# Redesigning a nanobody against a nucleotidyltransferase domain protein

The target is a nucleotidyltransferase domain-containing protein from Chloroflexota.

Target sequence: MATEKELVALKTRLSPQERRALQEFVAYLHKATLGAVERVALFGSKARGDSERDSDIDVLVILKEEDRQVRREILRRAARLSLEYDVLLSPRVIGRKRWEELQGFSLYQNVQREAVDLSAETIGI

Starting nanobody and first template, numbered sequentially rather than by an antibody scheme: QVQLVESGGGLVQAGGSLRLSCAASGAISSLLVVTWFRQAPGKEREFVAAVLLSEPGTTYLPSVKGRFTISRDNAKNTVYLQMSSLKPEDTAVYYCGGGKTFRARRVENIDYWGQGTQVTVSS

Co-folded model of the target and the binder:
Amino acid sequence: MATEKELVALKTRLSPQERRALQEFVAYLHKATLGAVERVALFGSKARGDSERDSDIDVLVILKEEDRQVRREILRRAARLSLEYDVLLSPRVIGRKRWEELQGFSLYQNVQREAVDLSAETIGI
Amino acid sequence: QVQLVESGGGLVQAGGSLRLSCAASGAISSLLVVTWFRQAPGKEREFVAAVLLSEPGTTYLPSVKGRFTISRDNAKNTVYLQMSSLKPEDTAVYYCGGGKTFRARRVENIDYWGQGTQVTVSS
């Protein structure tokens, strides 16, 4: 879970439109996917604090099980929100089993070091 | 290559309606968004409305929301802008643009442009 310090820092790194889009996306992921989502985390330059203007909002989404339809719905929601708020939500949707198979690779290691875990309440920043 | 051709502009009285069309041809499968912009004399191009091509999703400039409706007909590869309750301040050249990114509300992110169609709203 994100700490208060992490949430304050995140607020300064995201524009108002980016915060609103991320808030809606995270709420969708936790509520509308019928419990399919195990973990949601911000990673990449927005999480590290070294982002350029207009950089992507990289969101890790771990599903309890691989599900092509759920993945597709998540990607469609991100596209709609990106258009609505003029931002670029970039979800990475991976099943838990496949995510665990990535433990030796840089993506997994980078997320472990830098990711900010998100809940519906914490994104209310 | 993508070609975009606008049509449907013209002269209309205030309070009237027009429907603009943006017909797309060529390698259109690469487009994610079609966006209407407008440009009044001496002004920069201004975002008006956008539609996602592969899933539901539209967005509008606040001052046209409720008066303009963007839609698409995938069978005809055409995007429409239905304009109603037109005002003199809607007078502009209207351009459709095709984008390969969802951030296609910005002029700099448009990959293909039409030549534009004039809309003139008289008082």
């Amino acid at each position: 879970m994100a700490t208060e310090k992490e949430l304050v820092a995140l607020k300064t790194r995201l524009s108002p439109q980016e915060r609103r889009a991320l808030q809606e996306f995270v709420a969708y992921l936790h509520k509308a996917t019928l419990g399919a989502v195990e973990r949601v985390a911000l990673f990449g330059s927005k999480a590290r604090g070294d982002s350029e203007r207009d950089s992507d909002i990289d969101v890790l989404v771990i599903l309890k099980e691989e599900d092509r339809q759920v993945r597709r719905e998540i990607l469609r929601r991100a596209a709609r929100l990106s258009l609505e708020y003029d931002v670029l939500l970039s979800p990475r949707v991976i099943g838990r089993k496949r995510w665990e198979e990535l433990q030796g690779f840089s993506l997994y290691q980078n997320v472990q070091r830098e990711a900010v875990d998100l809940s519906a309440e914490t994104i209310g920043i | 290559q993508v070609q975009l051709v606008e049509s449907g502009g013209g002269l209309v009285q205030a309070g009237g309606s027009l429907r603009l069309s943006c017909a797309a041809s060529g390698a259109i499968s690469s487009l994610l968004v079609v966006t209407w912009f407008r440009q009044a004399p001496g002004k920069e191009r201004e975002f008006v409305a956008a539609v996602l091509l592969s899933e539901p999703g539209t967005t509008y400039l606040p001052s046209v929301k409720g008066r303009f409706t963007i839609s698409r007909d995938n069978a005809k590869n055409t995007v429409y802008l239905q304009m109603s309750s037109l005002k003199p301040e809607d007078t502009a050249v209207y351009y459709c643009g095709g984008g390969k990114t969802f951030r296609a509300r910005r002029v700099e992110n448009i990959d293909y442009w039409g030549q534009g169609t004039q809309v003139t709203v008289s008082s």

Every structure and change in binding described here is computed, not measured.

## Design 1

The nanobody's Leu52 rests against Ala79, Arg80 and Leu83 on a target helix, and its Phe102 against Ala79 and Ser82. What happens with phenylalanine in place of Leu52 and glycine in place of Phe102?

Prediction: Computed binding goes down sharply, and no reliable pose emerges. Crowding at 52 or loss of the ring at 102 could be responsible. Neither replacement is kept.

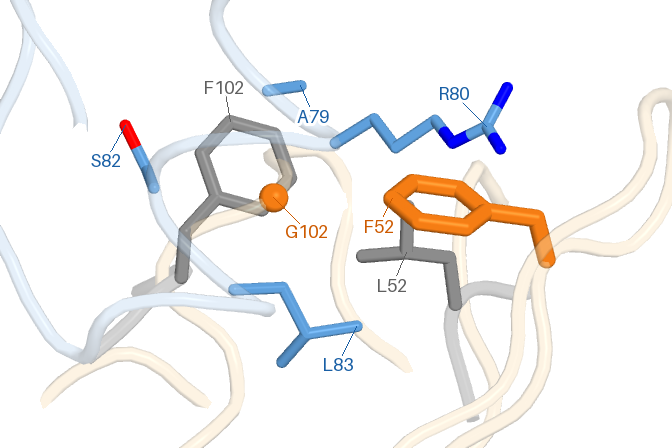
Phenylalanine for Leu52 and glycine for Phe102, with old side chains gray, new ones orange, and target Ala79, Arg80, Ser82 and Leu83 blue. Each close-up shows one of several predicted models, with close polar atoms joined by dashes; the text goes by what most predictions agree on, which may be fewer bonds.

## Design 2

Like Leu52, the binder's Thr59 lies against target Leu83, which Ala50 only grazes. How about tyrosine in place of Ala50, glutamate in place of Leu52 and methionine in place of Thr59?

Prediction: The modelled interaction gets much weaker, so the template stays. The binder's placement is uncertain, but extra bulk and a charge may suit the greasy Leu83 poorly.

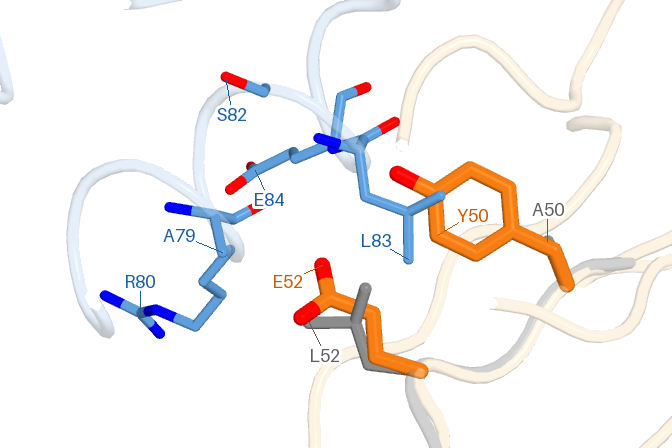
Glutamate for Leu52 and tyrosine for Ala50, overlaid on the template's pose near target Ala79, Arg80 and Leu83.

## Design 3

The binder's Arg103 forms a salt bridge and a backbone hydrogen bond with target Asp54, and touches Asp86 and Val87. What if we put isoleucine in place of Arg103 and tyrosine in place of the helix-facing Leu52?

Prediction: Predicted affinity is far lower, and both replacements are dropped. No dependable structure separates their effects, though isoleucine cannot pair with an aspartate and tyrosine may crowd the helix.

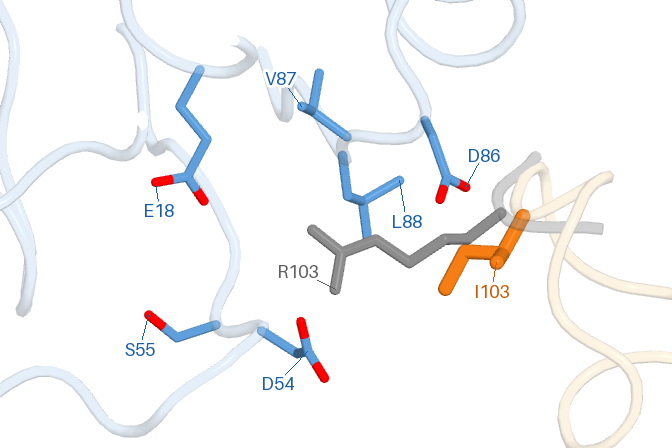
Isoleucine for Arg103, overlaid on the template's pose beside target Asp54, Asp86 and Val87.

## Design 4

The binder's Ser54 has no lasting partner, while its Arg105 hydrogen-bonds to the backbone of target Glu84 and leans on Asp86. What follows from aspartate in place of Ser54 and lysine in place of Arg105?

Prediction: Computed binding is essentially unchanged, and the template stands. Lysine keeps both contacts and also rests on Glu84, so it seems a fair substitute. Nearby, binder Arg106 loses its salt bridge to target Asp54.

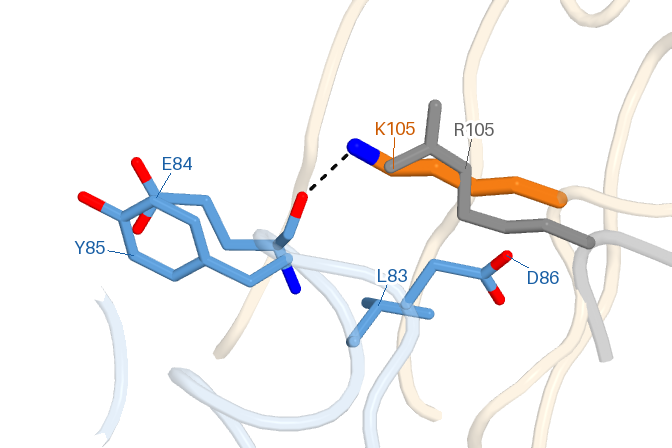
Lysine for Arg105, with target Glu84 and Asp86.

## Design 5

The binder's Arg106 pairs with target Asp54 and Asp86 but sits near the target's positive Arg53. Binder Glu55 brushes target Arg76 and Ala79. What do you expect from histidine in place of Ser54, alanine in place of Glu55 and tyrosine in place of Arg106?

Prediction: Predicted affinity increases, and this becomes the template. Tyr106 lies against Asp86 and hydrogen-bonds to it. His54 bonds through its backbone to Arg76, and Ala55 settles against that arginine. Binder Arg103 gains a salt bridge to Asp86 while losing its packing and backbone bond with Asp54. Relief of repulsion from Arg53 may help, but no single replacement can take the credit.

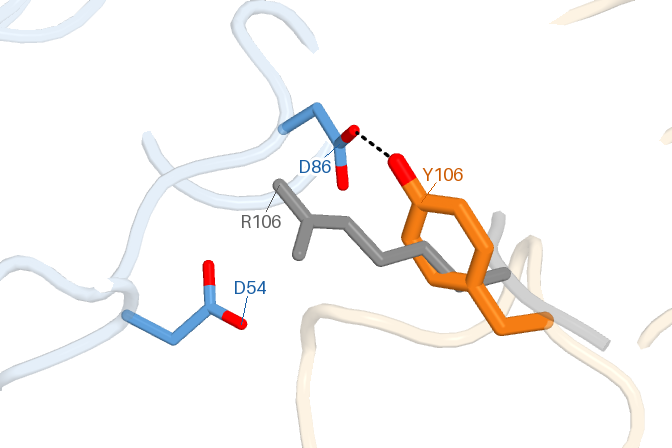
Tyrosine for Arg106, with target Asp54 and Asp86.

## Design 6

The binder's Phe102 covers target Ala79 and Ser82, and its Arg103 now reaches Asp54, Asp86, Val87 and Leu88. What comes of tyrosine in place of Phe102 and lysine in place of Arg103?

Prediction: The modelled interaction gets stronger, and both replacements join the template. Tyr102 covers the same residues. Lys103 keeps the Asp54 salt bridge and the contacts with Val87 and Leu88, but gives up the bonds to Asp86. Ring and charge are preserved, yet the contacts do not explain the gain.

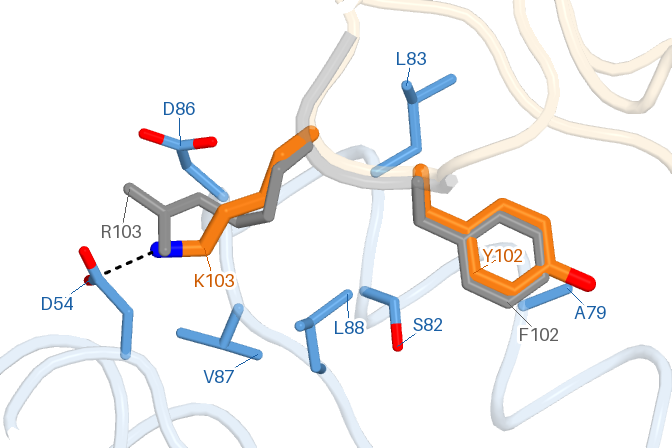
Tyrosine for Phe102 and lysine for Arg103, with target Asp54, Ala79, Ser82, Val87 and Leu88.

## Design 7

The binder's Leu52 and Tyr102 both press on the target helix around Ala79. Where does glycine in place of Leu52, with asparagine in place of Tyr102, take us?

Prediction: The pair is expected to reduce affinity greatly and is discarded. No trustworthy pose remains, plausibly because both replacements remove nonpolar surface that covered the helix.

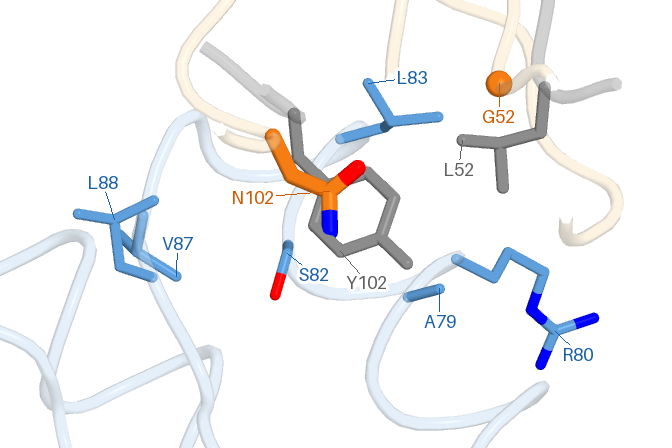
Glycine for Leu52 and asparagine for Tyr102, with target Ala79, Arg80, Ser82 and Leu83.

## Design 8

The binder's Val33 and Ala104 only skim target Leu83. What about alanine in place of Val33 and serine in place of Ala104?

Prediction: Predicted affinity decreases steeply, so the template is retained. Both residues still skim Leu83, Ser104 also brushes target Asp86, and binder Tyr106 loses its hydrogen bond to that aspartate. Perhaps one or both original residues help position the binding loops.

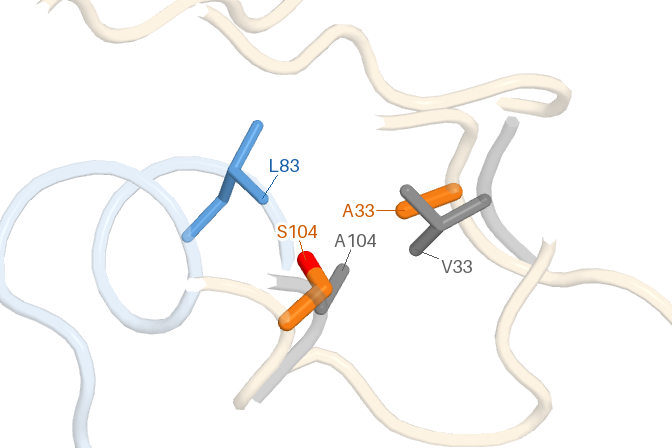
Alanine for Val33 and serine for Ala104, around target Leu83.

## Design 9

The binder's Thr59 sits against target Leu83. What does aspartate in place of Thr59 do on its own?

Prediction: Computed binding goes down a long way, and threonine stays. Aspartate still meets Leu83, so the likely cost is chemical: a carboxylate sheds water to lie against a hydrocarbon that offers no polar partner.

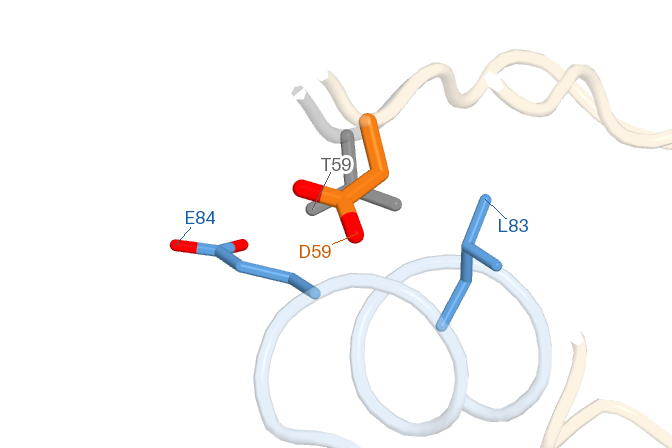
Aspartate for Thr59, with target Leu83 and Glu84.

## Design 10

The binder's Leu52 contacts the target helix, while its Lys103 pairs with target Asp54 and lies along Val87 and Leu88. What results from glycine in place of Leu52 and isoleucine in place of Lys103?

Prediction: The modelled interaction gets far weaker, and neither replacement is adopted. The complex cannot be placed reliably. Lost helix packing, the missing positive charge or both could account for it.

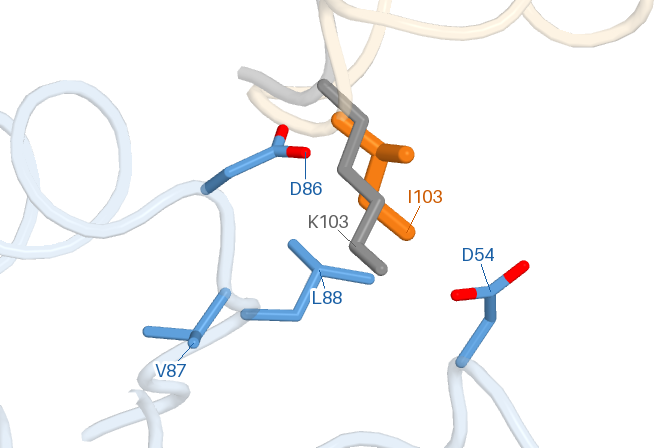
Isoleucine for Lys103, with target Asp54, Asp86, Val87 and Leu88.

## Design 11

The binder's Pro56 leans on target Arg76. How does asparagine in place of Pro56 fare alongside valine in place of Lys103, the partner of target Asp54?

Prediction: Predicted affinity is much lower, the pose is unresolved, and the template holds. Leu52 is intact this time, which adds to the suspicion that 103 needs its charge, although asparagine could also contribute.

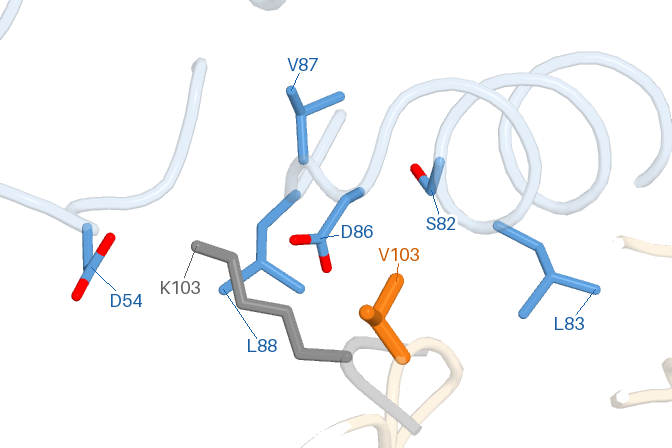
Valine for Lys103, overlaid on the template's pose near target Asp54, Val87 and Leu88.

## Design 12

Binder Pro56 still rests on target Arg76. What if the only change is serine in place of Pro56?

Prediction: This replacement is expected to enhance affinity and enters the template. Serine gives up the Arg76 contact and just grazes target Arg80, so contacts offer no explanation. Removing proline's backbone constraint might let the loop settle more comfortably.

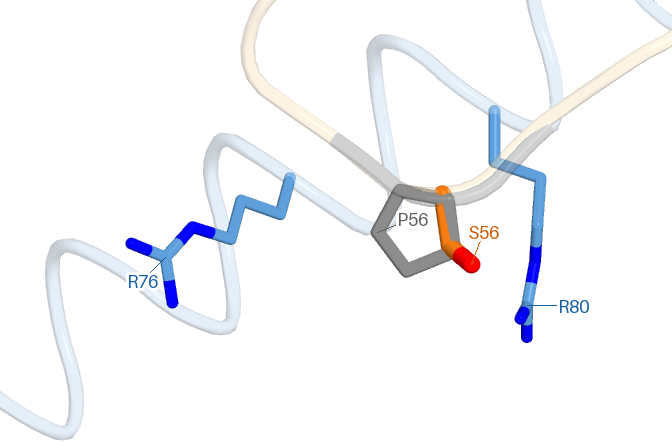
Serine for Pro56, with target Arg76 and Arg80.

## Design 13

Binder Ser56 lies just within reach of target Arg80. What would aspartate in place of Ser56 do?

Prediction: Computed binding goes down, and serine is kept. Aspartate only brushes Arg80 and forms no salt bridge, so its charge may bring a cost with little return.

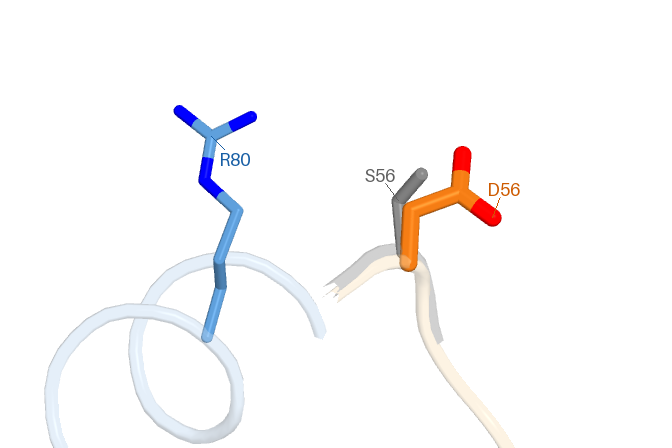
Aspartate for Ser56, beside target Arg80.

## Design 14

Return to the binder's Leu52, set among target Ala79, Arg80 and Leu83. What is your guess for methionine in place of Leu52?

Prediction: Predicted affinity decreases greatly, with no credible pose, and leucine remains. Here the effect belongs to position 52 alone. Methionine is also nonpolar and similar in size, which suggests that leucine's branched shape matters.

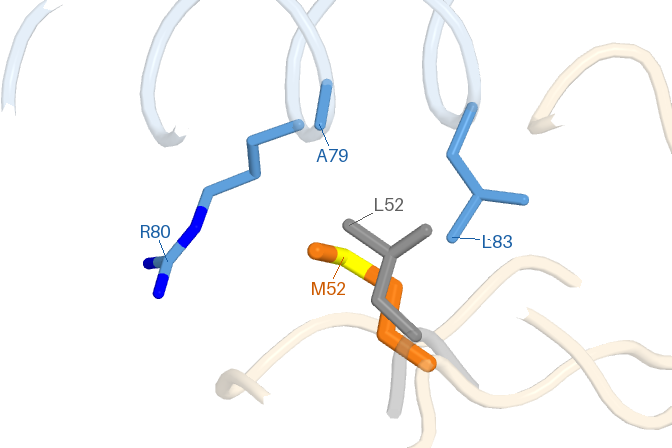
Methionine for Leu52, with target Ala79, Arg80 and Leu83.

## Design 15

Binder Ser56 makes only glancing contact with target Arg80. How does phenylalanine in place of Ser56 compare?

Prediction: The modelled interaction gets weaker, so the template is unchanged. The ring does lie against Arg80, but added contact is not enough. Taken with proline and aspartate, this suggests that the position prefers something small, flexible and uncharged.

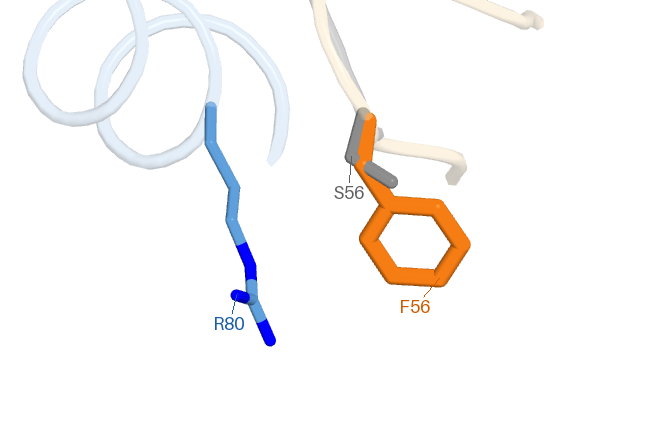
Phenylalanine for Ser56, beside target Arg80.

## Design 16

The binder's Val33 grazes target Leu83, and its Tyr106 covers and hydrogen-bonds to target Asp86. What happens with isoleucine in place of Val33 and glutamine in place of Tyr106?

Prediction: Predicted affinity is lower, and the pair is set aside. Ile33 grazes Leu83 as valine did, but Gln106 scarcely reaches Asp86. Binder Arg105 also loses its salt bridge to Asp86 and its hydrogen bond to the Leu83 backbone. Losing tyrosine seems the likelier cause, though isoleucine is not ruled out.

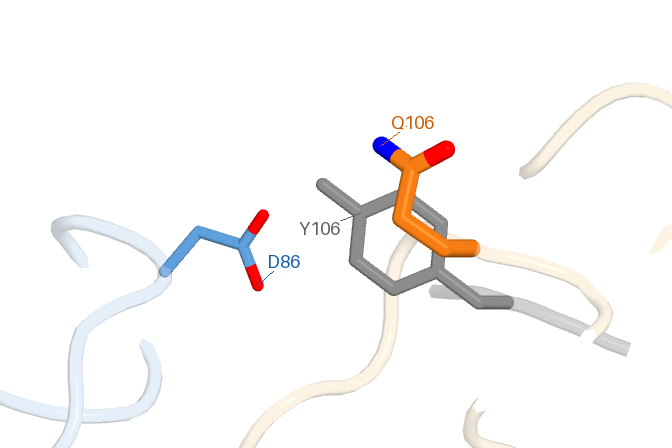
Glutamine for Tyr106, beside target Asp86.

## What does this target want from a binder?

The best overall is design 12, with a confidently modelled interface and far higher predicted affinity than the starting nanobody. It carries His54, Ala55, Ser56, Tyr102, Lys103 and Tyr106.

Final sequence: QVQLVESGGGLVQAGGSLRLSCAASGAISSLLVVTWFRQAPGKEREFVAAVLLHASGTTYLPSVKGRFTISRDNAKNTVYLQMSSLKPEDTAVYYCGGGKTYKARYVENIDYWGQGTQVTVSS

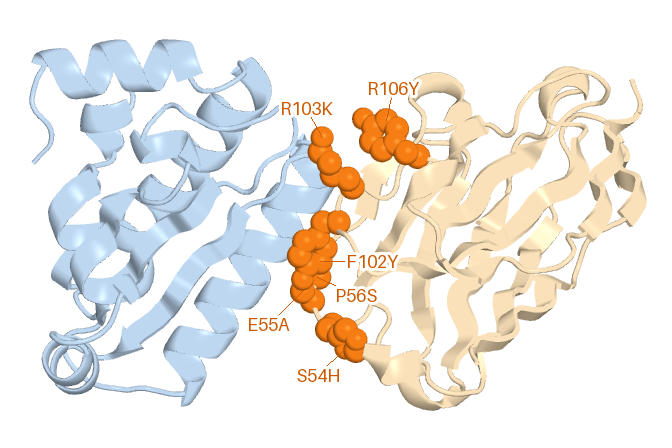
The final complex, with the target pale blue, the binder pale orange and side chains that differ from the start as orange spheres.

On the target helix, around Ala79 and Leu83, the predictions favor close-fitting, uncharged binder residues: leucine at 52, threonine at 59 and probably an aromatic ring at 102. At the edge, near target Arg76 and Arg80, they favor serine at 56, with Ala55 supplying a contact.

Against the acidic target loops bearing Asp54 and Asp86, they favor long, positive side chains at binder positions 103 and 105, and a hydrogen-bonding tyrosine at 106. These preferences are less certain, because they come from combined replacements.

The predictions argue against changing binder Leu52, even to methionine, against aspartate at 59, and against aspartate or phenylalanine at 56. More tentatively, they favor leaving Val33 and Ala104 alone and avoiding short nonpolar side chains at 103.